# Nanobody variants against a Bacillota acyl carrier protein

Target, acyl carrier protein from Bacillota: MVLNKVIYLLAEILGVDNEDINEKTEFTEEYGISSIDVAKLIIAVEEEFNIVIHDDKAAFFRSVGDMVDYIRDYYI

Starting nanobody, numbered sequentially along the chain: DVQLQASGGGSVQAGGSLRLSCVASQNILSIAIAGWYRQVPGSQRERVALIDDDDISYAGSVEGRFTISRDNAKNSIYLQMNNLKPEDSAVYYCRAIYWGSYWGQGTQVTVSS

The two are predicted to dock like this:
């Protein structure tokens, strides 16, 4: 559930199909994902799960999977 | 790397006004989603206002009373708070988001009836 929602939100931000994103998708410009795209994703995720992410280290979320793991740990 | 410094908190009577300021140690606020959050003890931080270039949003409880603005030349964002109510009392934090989040130190706002 968490993974699918994060994929949906990122796909909307990037304007791509959900199938183009998976848990191994990395948050890098080489992957076509900008710093502002990640910022928008953080905001969207916080709204979706009614949380506020306190992590101030950009490299902490290397991938979609890393973010999903954080949300499950924080949310659960 | 990036440090945010929030200031402008204080004590005011209900109906009063305050202006919060947040300055960044580097010119990041021009390229980030930036905003203000607030927190009362025992609760998570709540979103108050965000600014993303031309796109500004407010929490419903403050819309019409608070105004966020950005001054890129001064590496700063501001929160003008008008018609303050006791329920606005909180520690206010500025935030910059680009790859992750940077948070300023809190500044206390206390509104007495």
């Amino acid at each position: 559930m968490v993974l699918n929602k994060v994929i949906y939100l990122l796909a909307e931000i990037l304007g791509v199909d959900n199938e183009d994103i998976n848990e191994k998708t990395e948050f890098t410009e080489e992957y076509g994902i900008s710093s502002i795209d990640v910022a928008k994703l953080i905001i969207a995720v916080e709204e979706e799960f009614n949380i506020v992410i306190h992590d101030d280290k950009a490299a902490f979320f290397r991938s979609v999977g890393d973010m999903v793991d954080y949300i499950r740990d924080y949310y659960i | 790397d990036v440090q945010l410094q929030a200031s402008g908190g204080g004590s005011v009577q209900a109906g009063g006004s305050l202006r919060l300021s947040c300055v960044a140690s580097q010119n990041i606020l021009s390229i980030a989603i930036a905003g203000w959050y607030r927190q009362v003890p025992g609760s998570q931080r709540e979103r108050v206002a965000l600014i993303d270039d031309d796109d500004i949003s407010y929490a419903g409880s403050v819309e019409g009373r608070f105004t966020i603005s950005r001054d890129n030349a001064k590496n700063s964002i501001y929160l003008q708070m008008n018609n303050l109510k006791p329920e606005d009392s909180a520690v206010y934090y500025c935030r910059a988001i680009y790859w992750g989040s940077y948070w300023g130190q809190g500044t206390q706002v206390t509104v007495s009836s």

All structures and binding effects described here come from computation, and none has been measured.

## CDR1 and the base of CDR3

The first variant combines I31→L in CDR1 with I56→V in CDR2, and predicted binding is improved. The binder's I31 only grazes target I36, while leucine, branched farther from the backbone, lightly touches S35 as well. Position 56 makes no lasting contact with either side chain. Leucine may fit this edge a little better, but such faint contacts hardly explain the gain. The variant becomes the incumbent, the design that later swaps are made on and compared with.

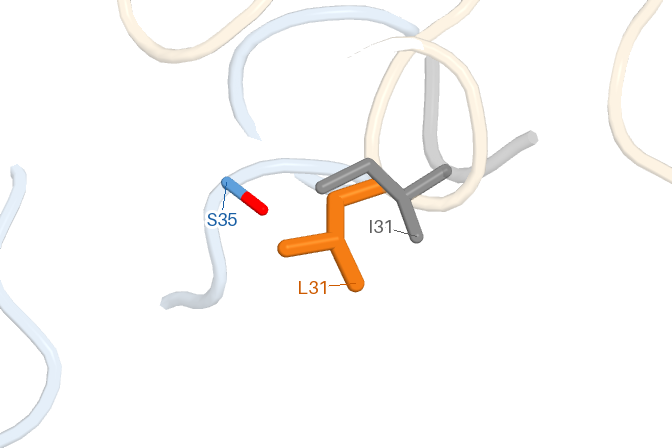
I31→L beside target S35, with the old side chain in gray, the new one in orange and target residues in blue. Dashes in these pictures mark polar contacts in a single prediction; the discussion ignores those that don't recur across predictions.

With A32→D and R95→K, predicted affinity falls sharply. The model cannot place this variant reliably, so there are no new contacts to read. In the incumbent, R95 in CDR3 forms a salt bridge with target E46 and a hydrogen bond to the backbone of target I53. Lysine keeps the charge but lacks arginine's broad guanidinium group, and may be unable to serve both partners. Aspartate could also do harm by putting a charge where A32 brushes the target's hydrophobic I36. Neither swap is kept.

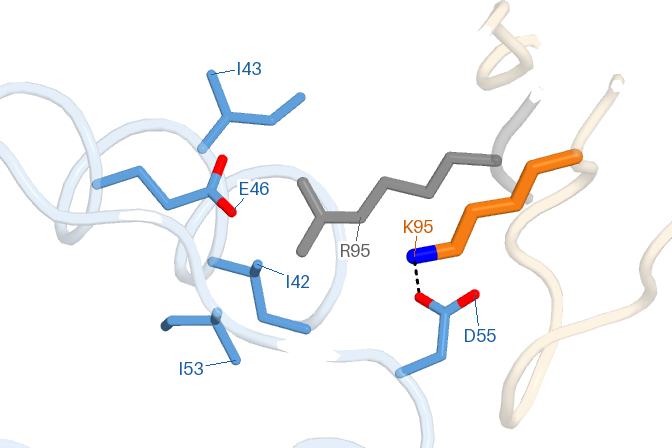
R95→K with target I42, I43, E46, I53 and D55.

S30→E together with I97→L leaves predicted binding essentially unchanged. Position 30 stays clear of the target as serine or glutamate. At 97, in CDR3, leucine rests against the same helical patch as isoleucine, formed by target A39, I42 and I43. This nonpolar surface appears to accept either isomer. The incumbent stays.

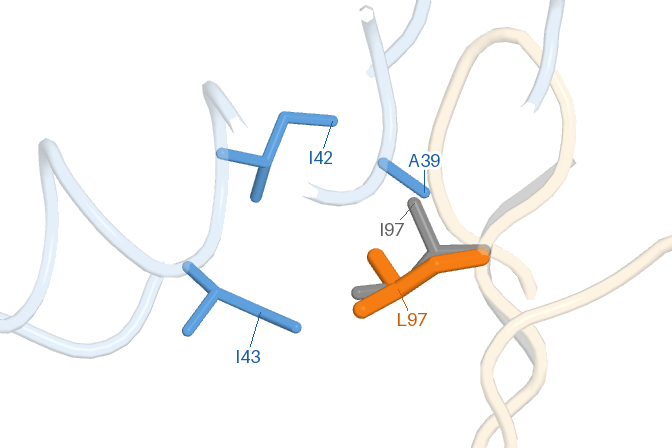
I97→L against target A39, I42 and I43.

A variant carrying L31→F and I97→Q underperforms badly in silico, and its placement on the target is uncertain. Glutamine brings a polar amide to the A39, I42 and I43 patch, where it would probably shed water without finding hydrogen-bond partners. Phenylalanine adds bulk where L31 only skims target S35 and I36. Either could be responsible, and both are dropped.

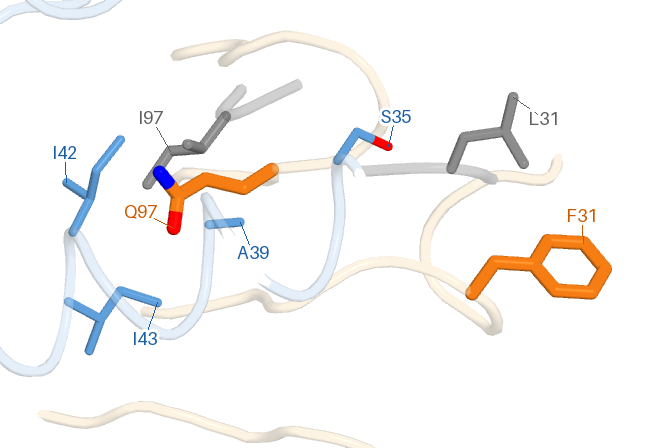
I97→Q and L31→F with target S35, A39, I42 and I43.

For L31→I with R95→G, the predicted effect is strongly negative. No dependable complex emerges, and the incumbent stands. Isoleucine at 31 merely restores the starting residue, so suspicion falls on glycine. Without a side chain, it can replace neither the salt bridge to target E46 nor the hydrogen bond to I53, and it may loosen the base of CDR3.

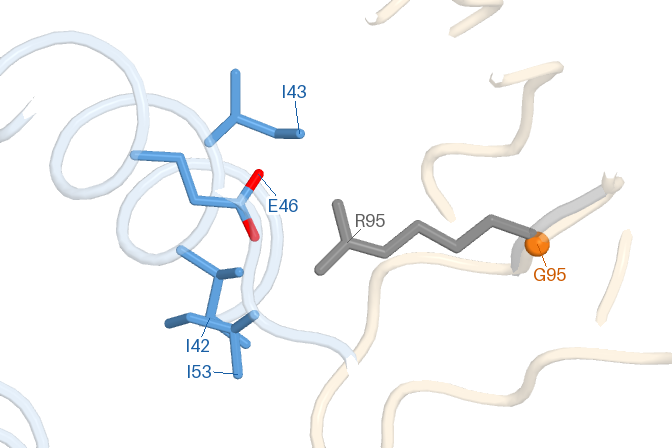
R95→G near target I42, I43, E46 and I53, with the variant laid onto the incumbent's pose.

## CDR3 and the target's helical face

R95→V paired with W99→H ranks far worse and is discarded. The model finds no convincing way to dock it. Valine is short and uncharged, so it cannot take over arginine's polar bonds. The binder's W99 spreads across target F27, T28, E29, S34, S35, V38 and F60, where loops meet the start of the helix. Histidine is smaller and more polar and would probably cover much less of this surface. The cost cannot be divided between the swaps.

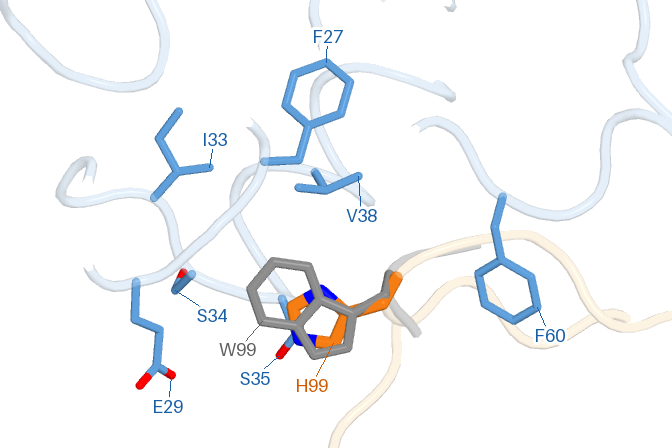
W99→H among target F27, E29, I33, S34, S35, V38 and F60, with the variant superimposed on the incumbent's pose.

Predicted binding is reduced by I97→V with Y98→F. Valine, one carbon shorter than isoleucine, still meets target A39 and I42 but no longer reaches I43. Phenylalanine lies against target S35 as tyrosine does. The lost hydrophobic contact is the more visible explanation, although the missing hydroxyl may also matter. The incumbent keeps I97 and Y98.

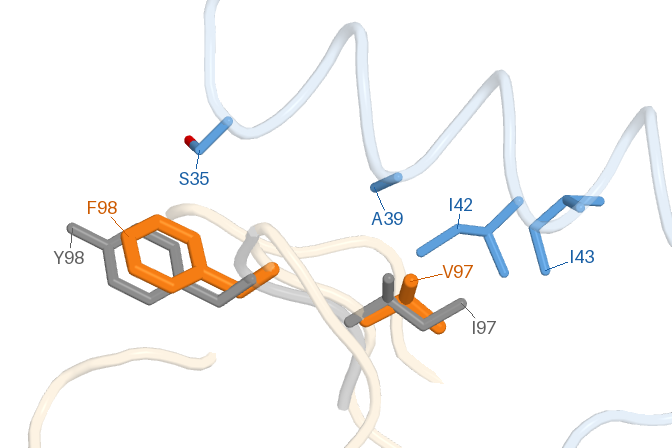
I97→V and Y98→F beside target S35, A39, I42 and I43.

The pair I33→S and S101→A brings a large fall in predicted affinity. The binder's I33, in CDR1, sits against target A39 and K40, whereas serine only brushes A39 and I43. A small polar group probably leaves this part of the helix poorly covered. Position 101 trades slight contact with target I53 and A59 for slight contact with D56 and A59, and loses a hydroxyl capable of hydrogen bonding. Neither swap carries forward.

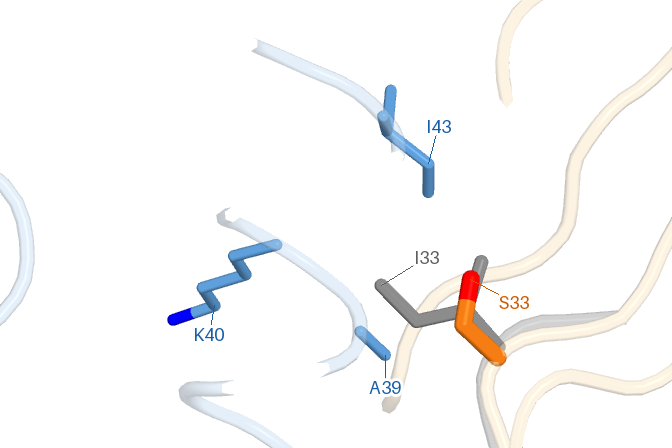
I33→S facing target A39, K40 and I43.

G100→P with Y102→A underperforms by a wide margin in silico, leaving no trustworthy model of the complex. The binder's G100 lies lightly against target I42, A59 and F60. Proline restricts the backbone and removes its amide hydrogen, which could distort the loop right next to W99. Alanine, meanwhile, gives up the ring that Y102 sets against target F60. The incumbent is retained.

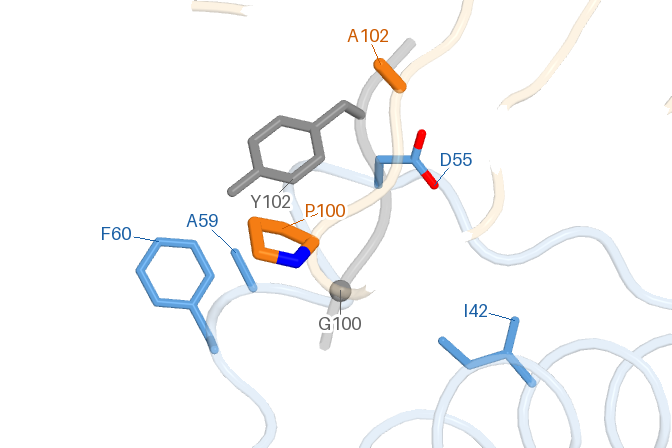
G100→P and Y102→A with target I42, D55, A59 and F60.

## CDR2, position 34 and the length of CDR3

Combining L50→R with Y102→L gives a roughly neutral predicted effect. Arginine at 50, in CDR2, keeps leucine's contact with target I43, while L102 meets A59 instead of F60. New hydrogen bonds join the binder's W99 backbone to that of target F61, and the binder's S101 to the backbones of target I53 and A58. However, framework R47 loses its salt bridge with target E47, perhaps disturbed by the new positive charge nearby. Gains and losses may cancel, and the incumbent stays.

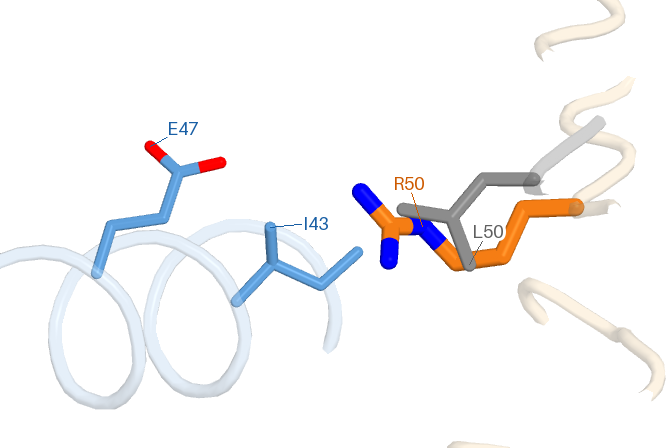
L50→R near target I43 and E47.

A34→M with I97→L outperforms the incumbent in silico. L97 covers target A39, I42 and I43 just as isoleucine does, and position 34 has no persistent target contact before or after. Elsewhere, framework W103 gains contact with target I53, and Y102 leaves F60. Since I97→L was neutral alongside S30→E, methionine may be helping indirectly, perhaps by filling space within the nanobody beneath its loops. The contacts do not settle this. Both swaps enter the new incumbent.

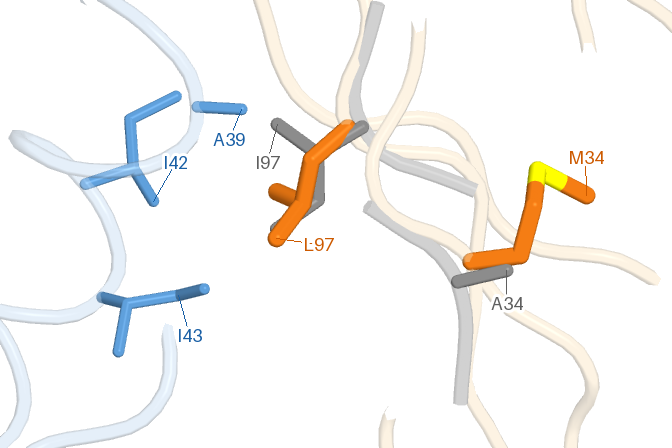
I97→L and A34→M, shown with target A39, I42 and I43.

Under R95→L and Y102→F, predicted binding is greatly reduced, and the model settles on no reliable arrangement. Y102, now against target A58, loses only a hydroxyl, while leucine removes the group that bonds to target E46 and I53. Lysine, glycine, valine and leucine at 95 have each accompanied a steep decline. Every one came with a second swap, but the pattern suggests that the site needs arginine's geometry as well as its charge. The variant is set aside.

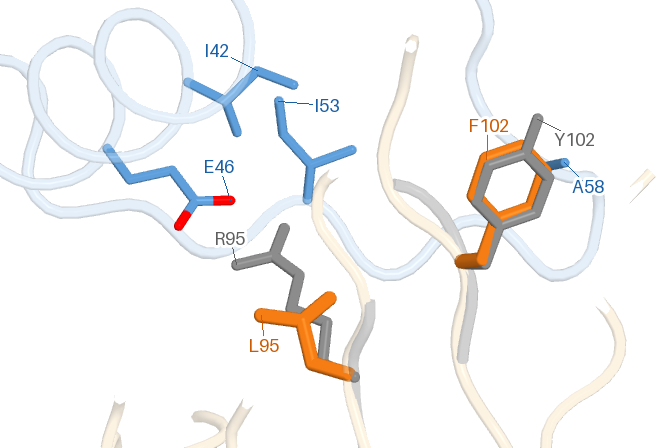
R95→L and Y102→F with target I42, E46, I53 and A58, the variant overlaid on the incumbent's pose.

The variant with D52→H and G100→A ranks about level with the incumbent. Histidine makes fuller contact with target I36, where aspartate only grazes I36 and K40. Alanine rests on target F60, replacing glycine's faint contacts with V38, I42 and A59. In exchange, the binder's I33 loses contact with target I43, and S101 loses a backbone hydrogen bond to target A59. A methyl group seems tolerable at 100, but there is no net gain and neither swap is adopted.

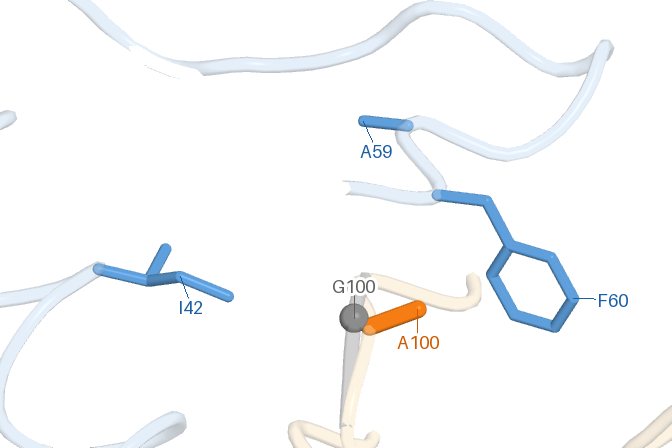
G100→A beside target I42, A59 and F60.

Predicted affinity drops steeply with L97→F and W99→H, and the binding mode becomes uncertain. A rigid phenyl ring may be too large for the place leucine fills against target A39, I42 and I43. Histidine again removes the broad indole surface that reaches from target F27 to F60. Both variants with H99 fare very poorly, which points to a need for tryptophan without clearing F97. The incumbent is unchanged.

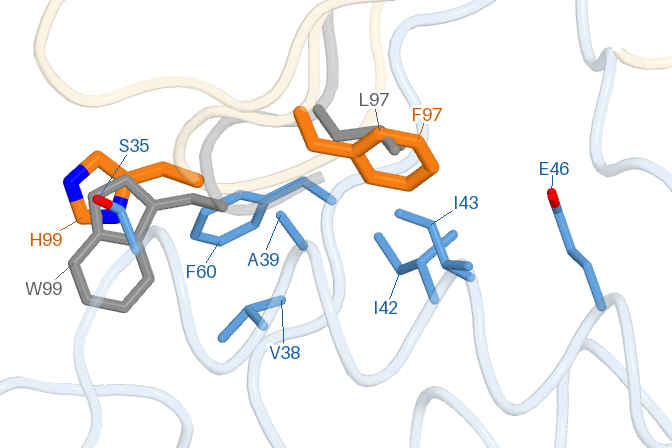
W99→H and L97→F with target S35, V38, A39, I42, I43, E46 and F60, the variant placed on the incumbent's pose.

## Position 102 with CDR1 and CDR2

A32→L plus Y102→M has a large negative predicted effect. Leucine touches target I36 as faintly as alanine does, and methionine meets F60 in place of tyrosine's A58. In CDR1, the backbone of L31 loses a hydrogen bond to target S35, and I33 loses contact with target I43. Those losses flank position 32, suggesting that the bulkier residue displaces the loop, though methionine may contribute. Both swaps are left behind.

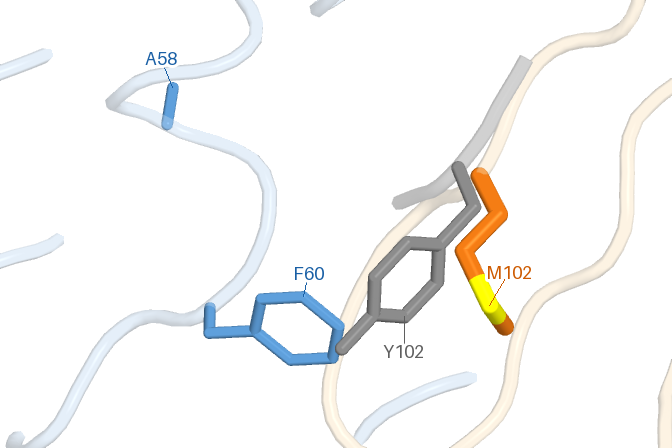
Y102→M beside target A58 and F60.

With D52→S and Y102→I, predicted binding is improved. Serine drops aspartate's faint contacts with target I36 and K40, and isoleucine sits against A59 instead of A58. The binder's W99 gains a backbone hydrogen bond to target F61, and S101 gains bonds to the backbones of target I53 and A58. S101 gives up its bond to A59, and the binder's L50 loses contact with target I43.

The same new bonds appeared with L102, so a branched aliphatic residue here may let CDR3 settle against the target's loop. This time they come without the loss of R47's salt bridge. Removing a negative charge at 52 could also help against an acidic target. The variant becomes the incumbent.

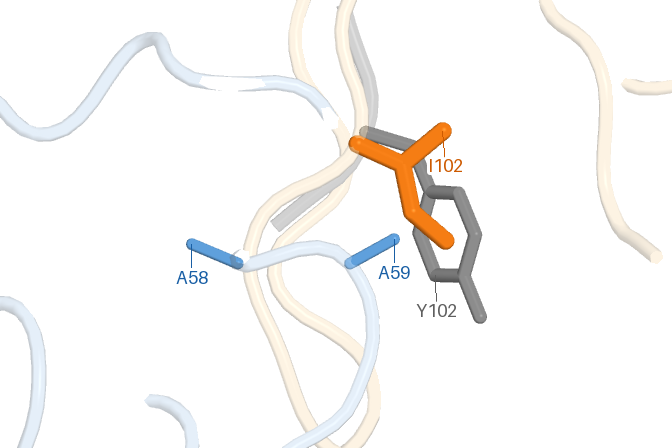
Y102→I beside target A58 and A59.

## The complex as a whole

That last incumbent is the best design overall, carrying I31→L, A34→M, D52→S, I56→V, I97→L and Y102→I. It ranks far better in silico than the starting nanobody, and its interface is modelled with confidence.

Final nanobody: DVQLQASGGGSVQAGGSLRLSCVASQNILSLAIMGWYRQVPGSQRERVALISDDDVSYAGSVEGRFTISRDNAKNSIYLQMNNLKPEDSAVYYCRALYWGSIWGQGTQVTVSS

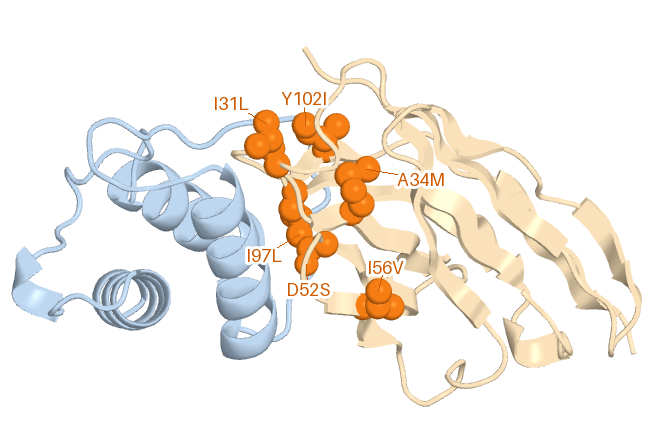
The final complex, with the target in pale blue, the binder in pale orange and side chains that differ from the start as orange spheres.

The predictions favor a binder that covers the target's nonpolar helical face and secures it with polar bonds alongside. CDR3 carries much of this. It needs arginine at 95 for target E46 and the I53 backbone, leucine or isoleucine at 97 for A39, I42 and I43, and tryptophan at 99 for the surface around F27, S35, V38 and F60. Y98 lies against target S35. Serine at 101 and isoleucine at 102 go with hydrogen bonding to the target's loop backbone.

In CDR1, the models favor hydrophobic I33 against target A39, K40 and I43, a small residue at 32, and L31 with its backbone bonded to target S35. M34, S52 and V56 belong to improved variants but have no lasting target contact, and their separate effects are unknown. The framework completes the interface: R47 pairs with target E47, while Y37, Q44, R45 and W103 line the target's I51 to H54 stretch.

Because swaps always came in pairs, the things to avoid are inferences too. The predictions argue against replacing R95, even with lysine, and against histidine at 99, a shorter, polar or aromatic residue at 97, serine at 33, bulk or charge at 32, and proline at 100 combined with alanine at 102.